# Editing a minibinder against a RelE/ParE family toxin

The target is a RelE/ParE family toxin from a type II toxin-antitoxin system.

Target sequence: MEFYSVLLKPSVEKDFRGLPKAILSRVFSAIENLGEEPFPSKAAKLEGMDRTFRIRIGDYRIIYEVEKTKKVITILYVRHRREVYRRF

Starting binder: QKKEREFFFEDGKNAIENGKKFLTSIAEMLAKGDDPKQKKQAKELLKKIEKAEKNGFTKEDVQKFWNDLSKILQ

Predicted structure:
């Protein structure tokens, strides 16, 4: 019953083009589901970052922020799991 | 089971252009792929995007074509 708006940062386009085809399909489905379920059981909060979460899709991670008051999700990155850890 | 969400690209004034760029880029990738059904559907989507571009691409077009693209991938 609770629908969130899903925003994508412009740079996510490049991330999508770099994904294996099977991963791309799963990423699209996961992002669409976030609008209805912003905290799926697979999501984990990133330590040291406020309101930032990750979802695992194979070897890739969807990194996103949730703004509960505005009911907005912003997709920040879709990156290989090793690249996510390098940035922290 | 179809769900309607608002999908927008951050940066409100450039959201339409960023959305158009995203949709076109992914559709072009699928049109060059190996799946005959996805190729056909992606080529049809690219024609719709081109037509909408000539008429003035809107925010509603971004949402509509996102939905079309999602169906191609499923």
């Amino acid at each position: 019953m609770e629908f969130y708006s899903v925003l994508l940062k412009p740079s996510v386009e490049k991330d999508f083009r770099g994904l294996p085809k099977a991963i791309l399909s799963r990423v699209f489905s996961a992002i669409e589901n976030l609008g209805e379920e912003p905290f799926p059981s697979k999501a984990a909060k990133l330590e040291g970052m406020d309101r930032t979460f990750r979802i695992r899709i194979g070897d890739y991670r969807i990194i996103y922020e949730v703004e509960k008051t505005k009911k907005v999700i912003t997709i920040l990155y879709v990156r290989h799991r090793r690249e996510v850890y390098r940035r922290f | 089971q179809k769900k309607e969400r608002e999908f927008f690209f951050e940066d409100g004034k450039n959201a339409i252009e960023n959305g158009k760029k995203f949709l076109t880029s992914i559709a072009e990738m699928l049109a060059k792929g190996d799946d005959p059904k996805q190729k056909k559907q992606a080529k049809e989507l690219l024609k719709k995007i081109e037509k909408a571009e000539k008429n003035g691409f809107t925010k509603e077009d971004v949402q509509k074509f996102w939905n079309d693209l999602s169906k191609i991938l499923q």

All structures and binding changes described here are computed predictions, and none has been checked by experiment.

## Mutant 1

The starting binder, our first incumbent, receives glutamine in place of Glu6, tyrosine in place of Phe7 and leucine in place of Phe9. Glu6, in a loop, hydrogen-bonds to target Ser5 and Val6. On the binder's strand, Phe7 lies against target Val6 and Glu32, and Phe9 against target Leu8.

Relative to the incumbent, this mutant is predicted to bind worse. Tyr7 keeps the old contacts, but Gln6 loses target Ser5 and Leu9 loses target Leu8. Either loss could be responsible.

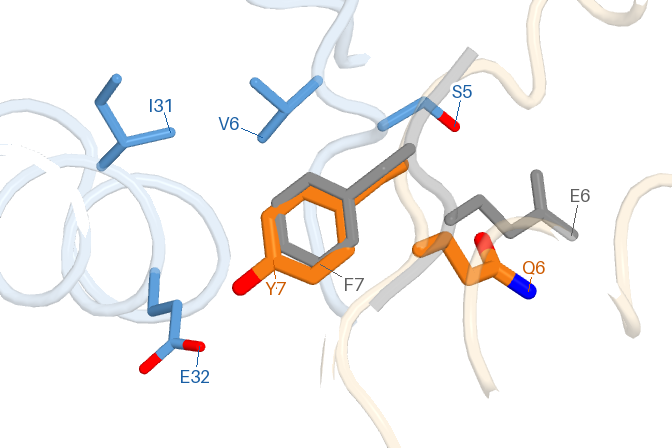
Tyrosine in place of Phe7 and glutamine in place of Glu6, with old side chains gray, new ones orange and target Ser5, Val6, Ile31 and Glu32 blue. Each close-up shows one of several predicted models, with close polar atoms joined by dashes; the text goes by what most predictions agree on, which may be fewer bonds.

## Mutant 2

Two helix positions change: leucine in place of Phe22 and valine in place of Leu73. Phe22 touches target Glu13, Phe16 and Phe28, while Leu73 touches target Leu24, Ser25 and Phe28.

With these edits, the binder's modelled hold loosens. Leu22 misses target Phe28 and Val73 misses target Leu24, suggesting poorer coverage of this hydrophobic surface.

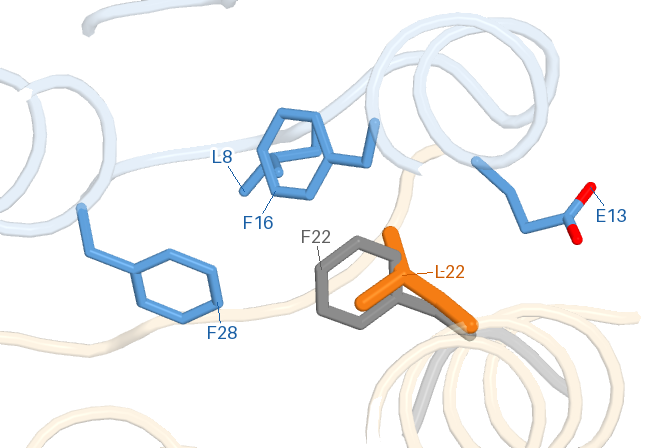
Leucine in place of Phe22, with target Leu8, Glu13, Phe16 and Phe28.

## Mutant 3

The edits are leucine in place of Phe9, which rests on target Leu8, and asparagine in place of Ser70, which hydrogen-bonds from the third helix to target Glu32.

The prediction: a worse binder. Asn70 adds contacts with target Phe28 and Ser29, but Leu9 gives up target Leu8, and binder Phe7 and Trp66 both lose target Glu32. The losses apparently outweigh the gains.

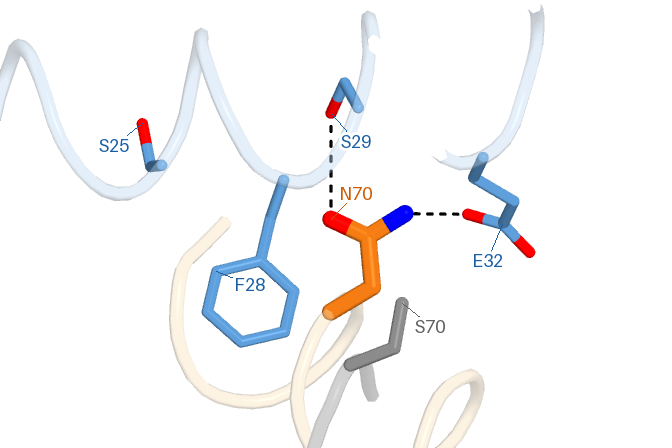
Asparagine in place of Ser70, with target Ser25, Phe28, Ser29 and Glu32.

## Mutant 4

Histidine goes in place of both Phe8 and Phe9. Phe8 pairs its backbone with target Val6 and Leu8 and leans on target Leu7; Phe9 covers target Leu8.

These edits greatly weaken predicted binding. No reliable bound structure emerges, so the contacts are unknown, but polar rings may suit these leucines poorly.

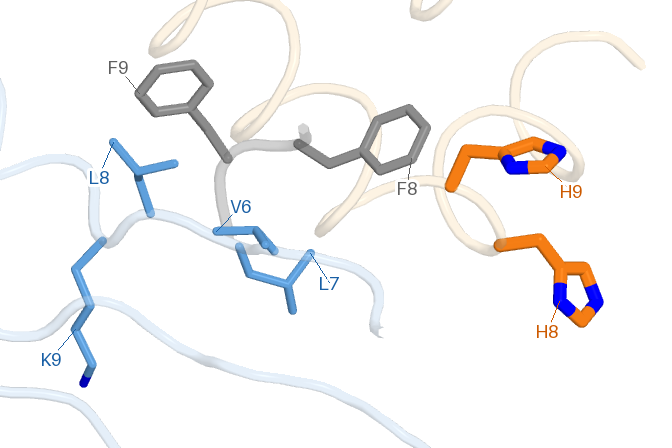
Histidine in place of Phe8 and Phe9, overlaid on the incumbent's pose beside target Val6, Leu7, Leu8 and Lys9.

## Mutant 5

This mutant has valine in place of Phe8, which pairs with the target's strand, and glutamine in place of Ser70, which bonds to target Glu32.

After these edits, the binder is expected to hold on more loosely than the incumbent does. Val8 keeps the backbone bonds and still meets target Leu7. Gln70 touches target Phe28 and Glu32 but makes no hydrogen bond. That missing bond, or valine's smaller surface, may be the cost.

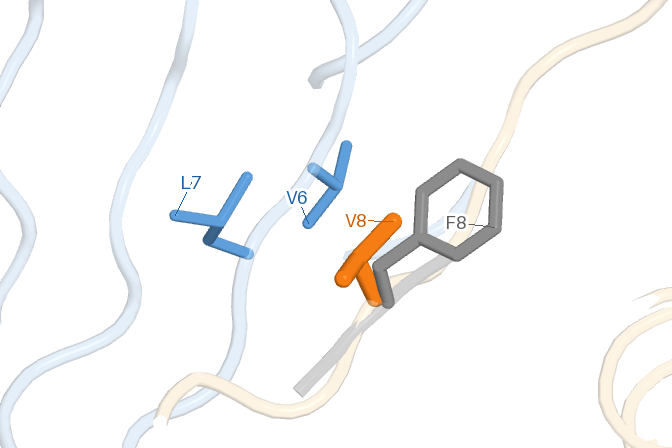
Valine in place of Phe8, with target Val6 and Leu7.

## Mutant 6

The only edit is arginine in place of Phe9, the ring against target Leu8.

Relative to the incumbent, the mutant is computed to bind worse. Arg9 finds no lasting partner, the binder shifts, and its Arg5 loses a salt bridge to target Glu36. The hydrophobic ring probably helps seat the strand.

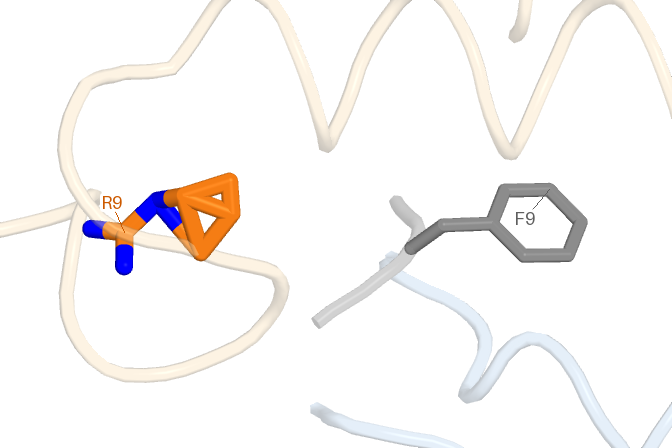
Arginine in place of Phe9, with the old binder overlaid on the new pose and no target residue close enough to draw.

## Mutant 7

Tyrosine goes in place of Phe8, beside target Leu7, and tryptophan in place of Ile26, which meets target Phe16 from the first helix.

With this pair, the predicted hold loosens sharply. The binder cannot be placed with confidence. Crowding by either larger side chain is plausible, but there are no contacts to confirm it.

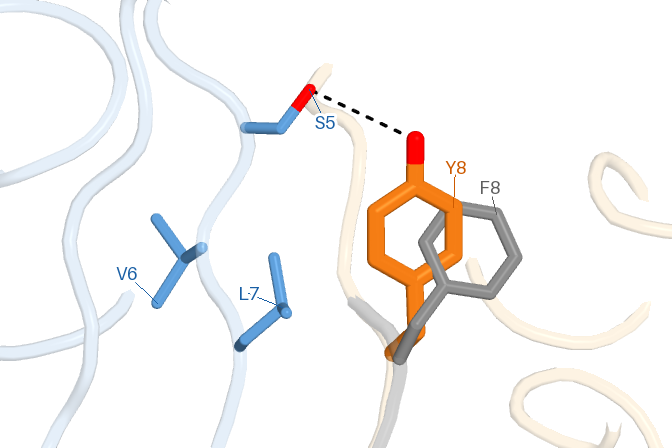
Tyrosine in place of Phe8, with target Ser5, Val6 and Leu7.

## Mutant 8

The edit is isoleucine in place of Leu30, a first-helix residue that only grazes target Lys21.

The prediction: essentially no change in binding, so the incumbent stays. Ile30 makes no persistent contact, and a conservative swap at the rim probably has little to disturb.

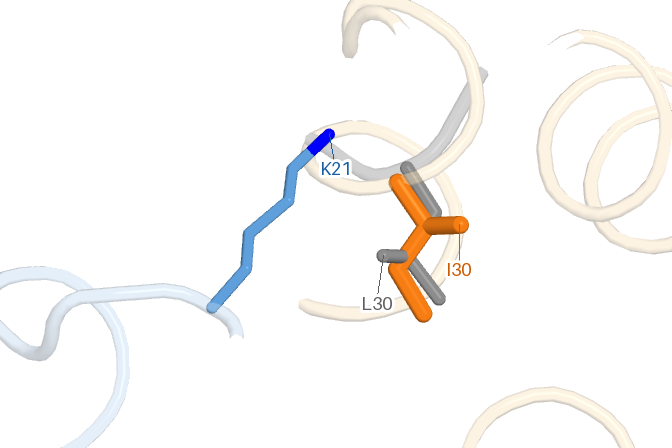
Isoleucine in place of Leu30, with target Lys21.

## Mutant 9

Valine goes in place of Arg5, a loop residue that lies against target Phe3, Gly35 and Glu36 and forms a salt bridge with the last.

This edit strengthens predicted binding, and the mutant becomes the incumbent. Val5 settles against target Val6 and Gly35, while binder Ile26 eases off target Phe16. Exposed salt bridges are often worth little, and a compact, β-branched residue may better suit the approach to the strand.

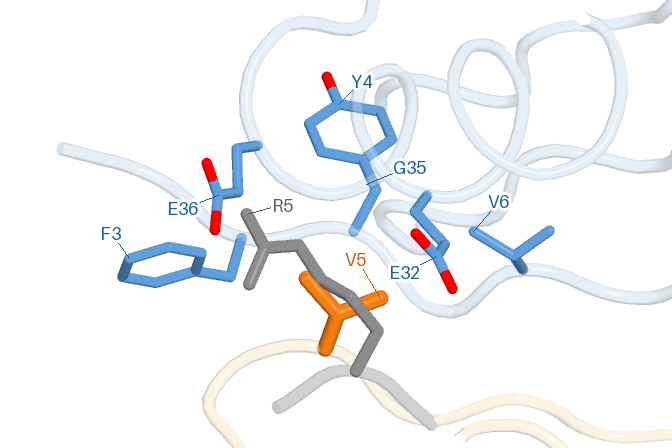
Valine in place of Arg5, with target Phe3, Val6, Gly35 and Glu36.

## Mutant 10

The first helix takes threonine in place of Ile26 and aspartate in place of Leu30. Ile26 now only brushes target Glu13, Phe16, Arg17 and Leu24, and Leu30 skims target Lys21.

Relative to the incumbent, predicted binding is far worse. Asp30 forms a salt bridge with target Lys21, but Thr26 makes only faint contacts, and binder Ser25 loses its hydrogen bond to target Arg17. Both new residues are more polar and poorer helix formers, which may unsettle this segment.

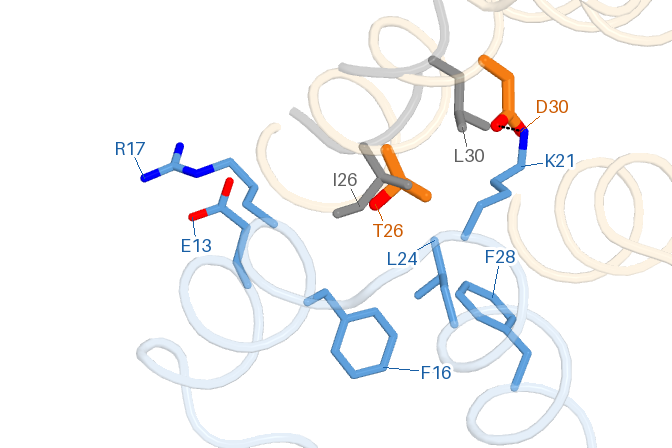
Threonine in place of Ile26 and aspartate in place of Leu30, with target Phe16, Arg17, Lys21, Leu24 and Phe28.

## Mutant 11

Two loops change: glutamine in place of Glu4, which rests on target Phe3, and glutamate in place of Asp34, which scarcely reaches target Lys21.

With these edits, the modelled hold is about the same, and neither is kept. Both contacts persist, suggesting that these positions tolerate similar side chains.

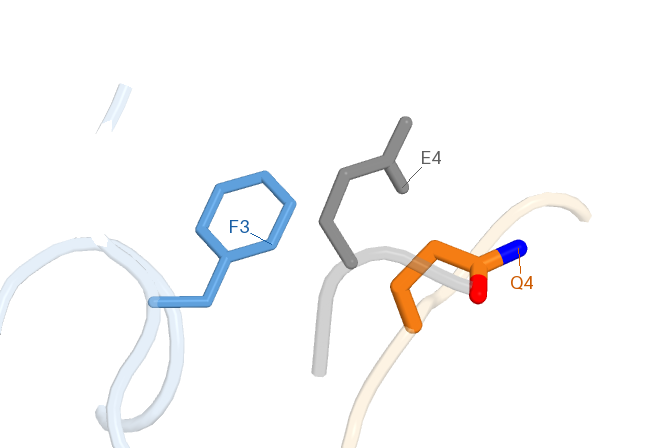
Glutamine in place of Glu4, with target Phe3.

## Mutant 12

Isoleucine goes in place of Phe7, which touches target Val6 and Glu32, and alanine in place of Leu73, which touches target Leu24, Ser25 and Phe28.

The prediction: a better binder, and the new incumbent. Ile7 keeps target Val6, and Ala73 keeps target Leu24 and Phe28. Binder Glu6 gains a hydrogen bond to target Ser5, Phe8 gains packing against target Val6, and Phe22 trades target Phe28 for target Val12. The smaller side chains may let the binder settle more favorably, though neither can be credited alone.

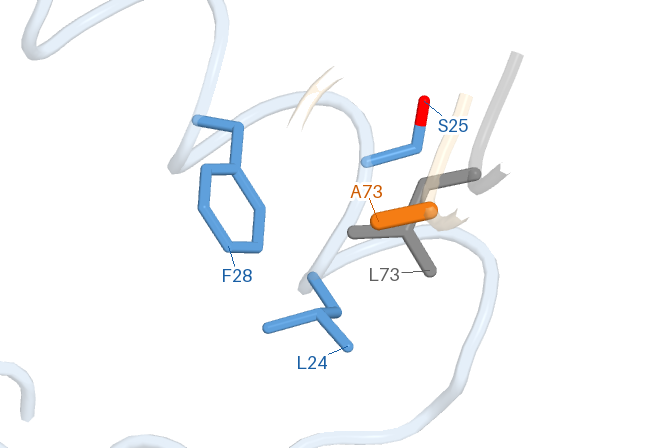
Alanine in place of Leu73, with target Leu24, Ser25 and Phe28.

## Mutant 13

The edits are tryptophan in place of Phe22 and methionine in place of Ile26. Phe22 sits among target Leu8, Val12, Glu13 and Phe16, and Ile26 again meets target Phe16.

The pair weakens computed binding. Met26 extends to target Glu13 and Arg17, but Trp22 loses target Val12, and binder Gln74 loses its bond to target Ser29. The larger ring may fit this site less well.

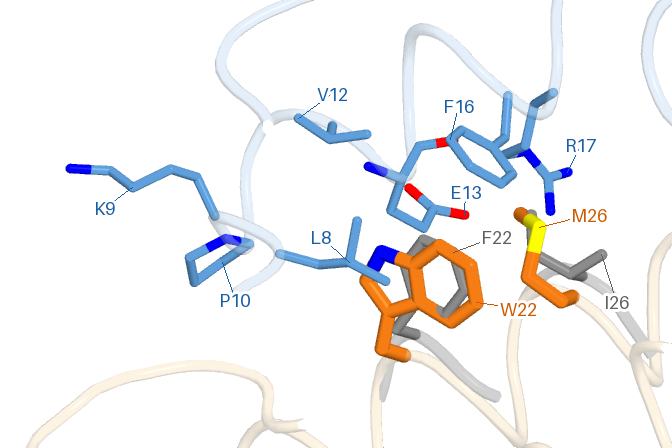
Tryptophan in place of Phe22 and methionine in place of Ile26, with target Leu8, Val12, Glu13, Phe16 and Arg17.

## Mutant 14

Asparagine goes in place of Glu4, now only glancing off target Phe3, and lysine in place of Glu6, which hydrogen-bonds to target Ser5 and Val6.

After these edits, the binder is predicted to hold on more tightly than the incumbent does, and both are kept. Lys6 lies along target Ser5 and retains the backbone bond to target Val6. Asn4 has no stable contact, and Gln74 loses its bond to target Ser29. The contacts do not explain the gain.

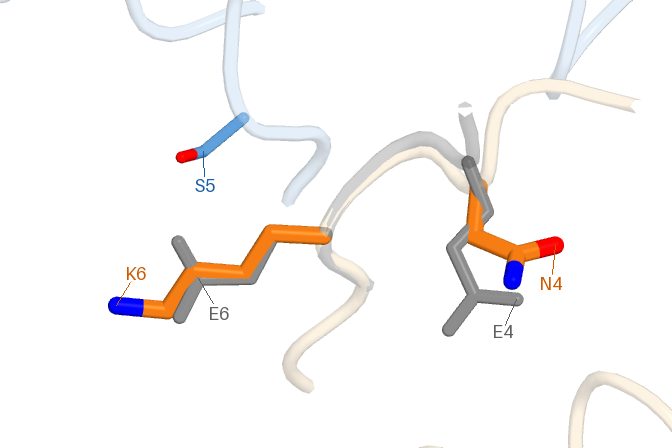
Lysine in place of Glu6 and asparagine in place of Glu4, with target Ser5.

## Mutant 15

This mutant has tryptophan in place of Ile7, glutamate in place of Leu30 and serine in place of Ala73. Ile7 touches target Val6, Leu30 grazes target Leu24, and Ala73 meets target Leu24 and Phe28.

Relative to the incumbent, it is expected to bind far worse. Trp7 adds target Ile31 and Glu32, and Glu30 forms a salt bridge with target Lys21. However, Ser73 trades target Leu24 for target Ser25, and Phe8 loses its packing against target Val6. Bulk on the strand or polarity beside the hydrophobic patch may be to blame.

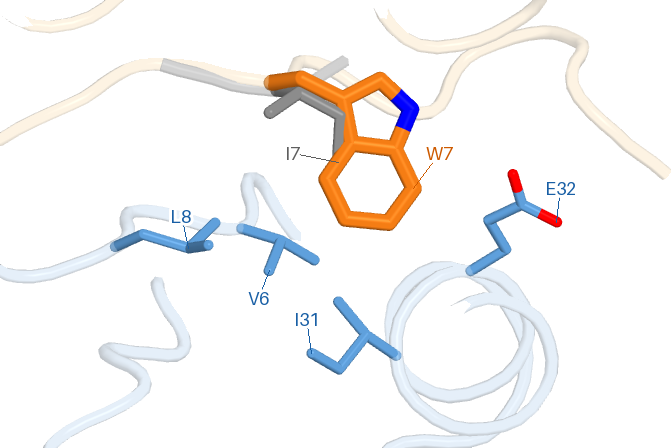
Tryptophan in place of Ile7, with target Val6, Leu8, Ile31 and Glu32.

## Mutant 16

Methionine goes in place of Ile26, against target Phe16, and glutamate in place of the terminal Gln74, against target Ser25.

With these edits, the computed hold loosens. Met26 adds target Arg17, and binder Glu10 engages target Leu8 and Pro10, but Glu74 nearly loses target Ser25. That loss, or the cost of ordering a flexible methionine, may outweigh the added contacts.

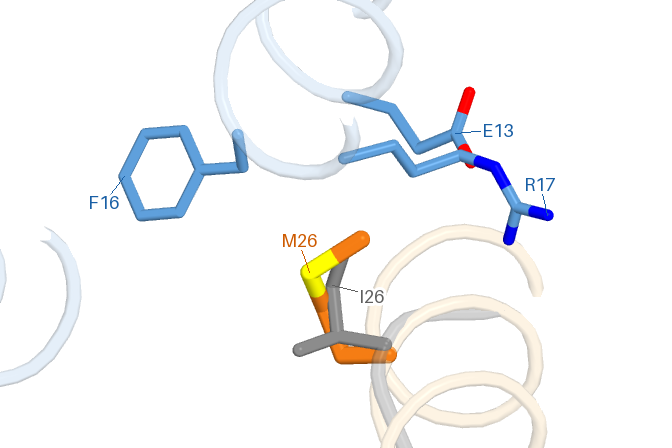
Methionine in place of Ile26, with target Glu13, Phe16 and Arg17.

## Mutant 17

The edits are glutamine in place of Glu10, aspartate in place of Glu53 and glutamine in place of Lys59. Glu10, just beyond the strand, lightly touches target Leu7 and Pro10. The other two sit in helices and make no regular target contact.

The prediction: a better binder, and all three edits are kept. Gln10 lies against target Leu7 and Lys9 and forms a backbone bond with target Leu8. Binder Asn18 gains target Pro10, although Lys6 and Phe8 shed some packing. Longer strand pairing may explain the gain, but Asp53 and Gln59, still out of contact, could act indirectly.

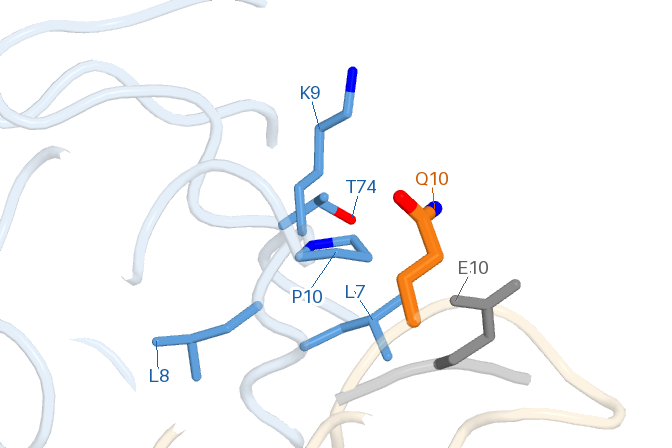
Glutamine in place of Glu10, with target Leu7, Leu8, Lys9, Pro10 and Thr74.

## What the target wants from a binder

Mutant 17 is the best design, combining the edits of mutants 9, 12, 14 and 17. It is predicted to bind far better than the start, with a confidently modelled interface.

Final binder: QKKNVKIFFQDGKNAIENGKKFLTSIAEMLAKGDDPKQKKQAKELLKKIEKADKNGFTQEDVQKFWNDLSKIAQ

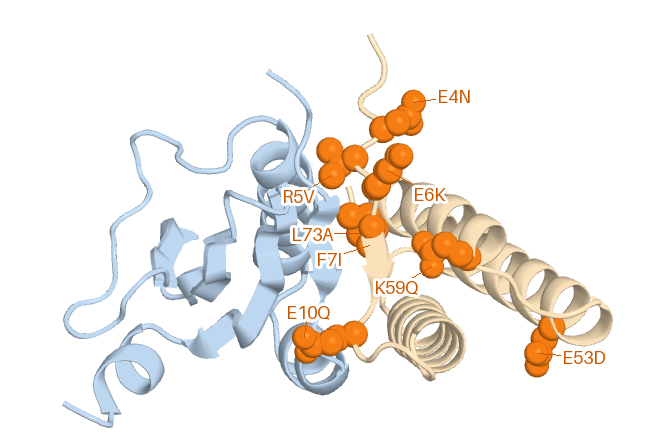
The final complex, with the target pale blue, the binder pale orange and side chains that differ from the start as orange spheres.

The predictions favor a strand whose backbone, at binder positions 6, 8 and 10, pairs with target Val6 and Leu8. They prefer compact hydrophobic residues at 5 and 7, phenylalanines at 8 and 9, and neutral glutamine at 10.

On the helices, they favor hydrophobic Phe22 and Ile26 against target Phe16, and Trp66, Leu69 and a small Ala73 around target Phe28. Small polar residues supply hydrogen bonds, from binder Ser25 to target Glu13 and from binder Ser70 to target Glu32.

The predictions argue against replacing binder Phe9. Less certainly, because those edits came in combinations, they also discourage replacing Phe8, Phe22, Ile26 or Ser70, putting larger rings at 7, and putting an acidic residue at 30, even though it forms a salt bridge with target Lys21.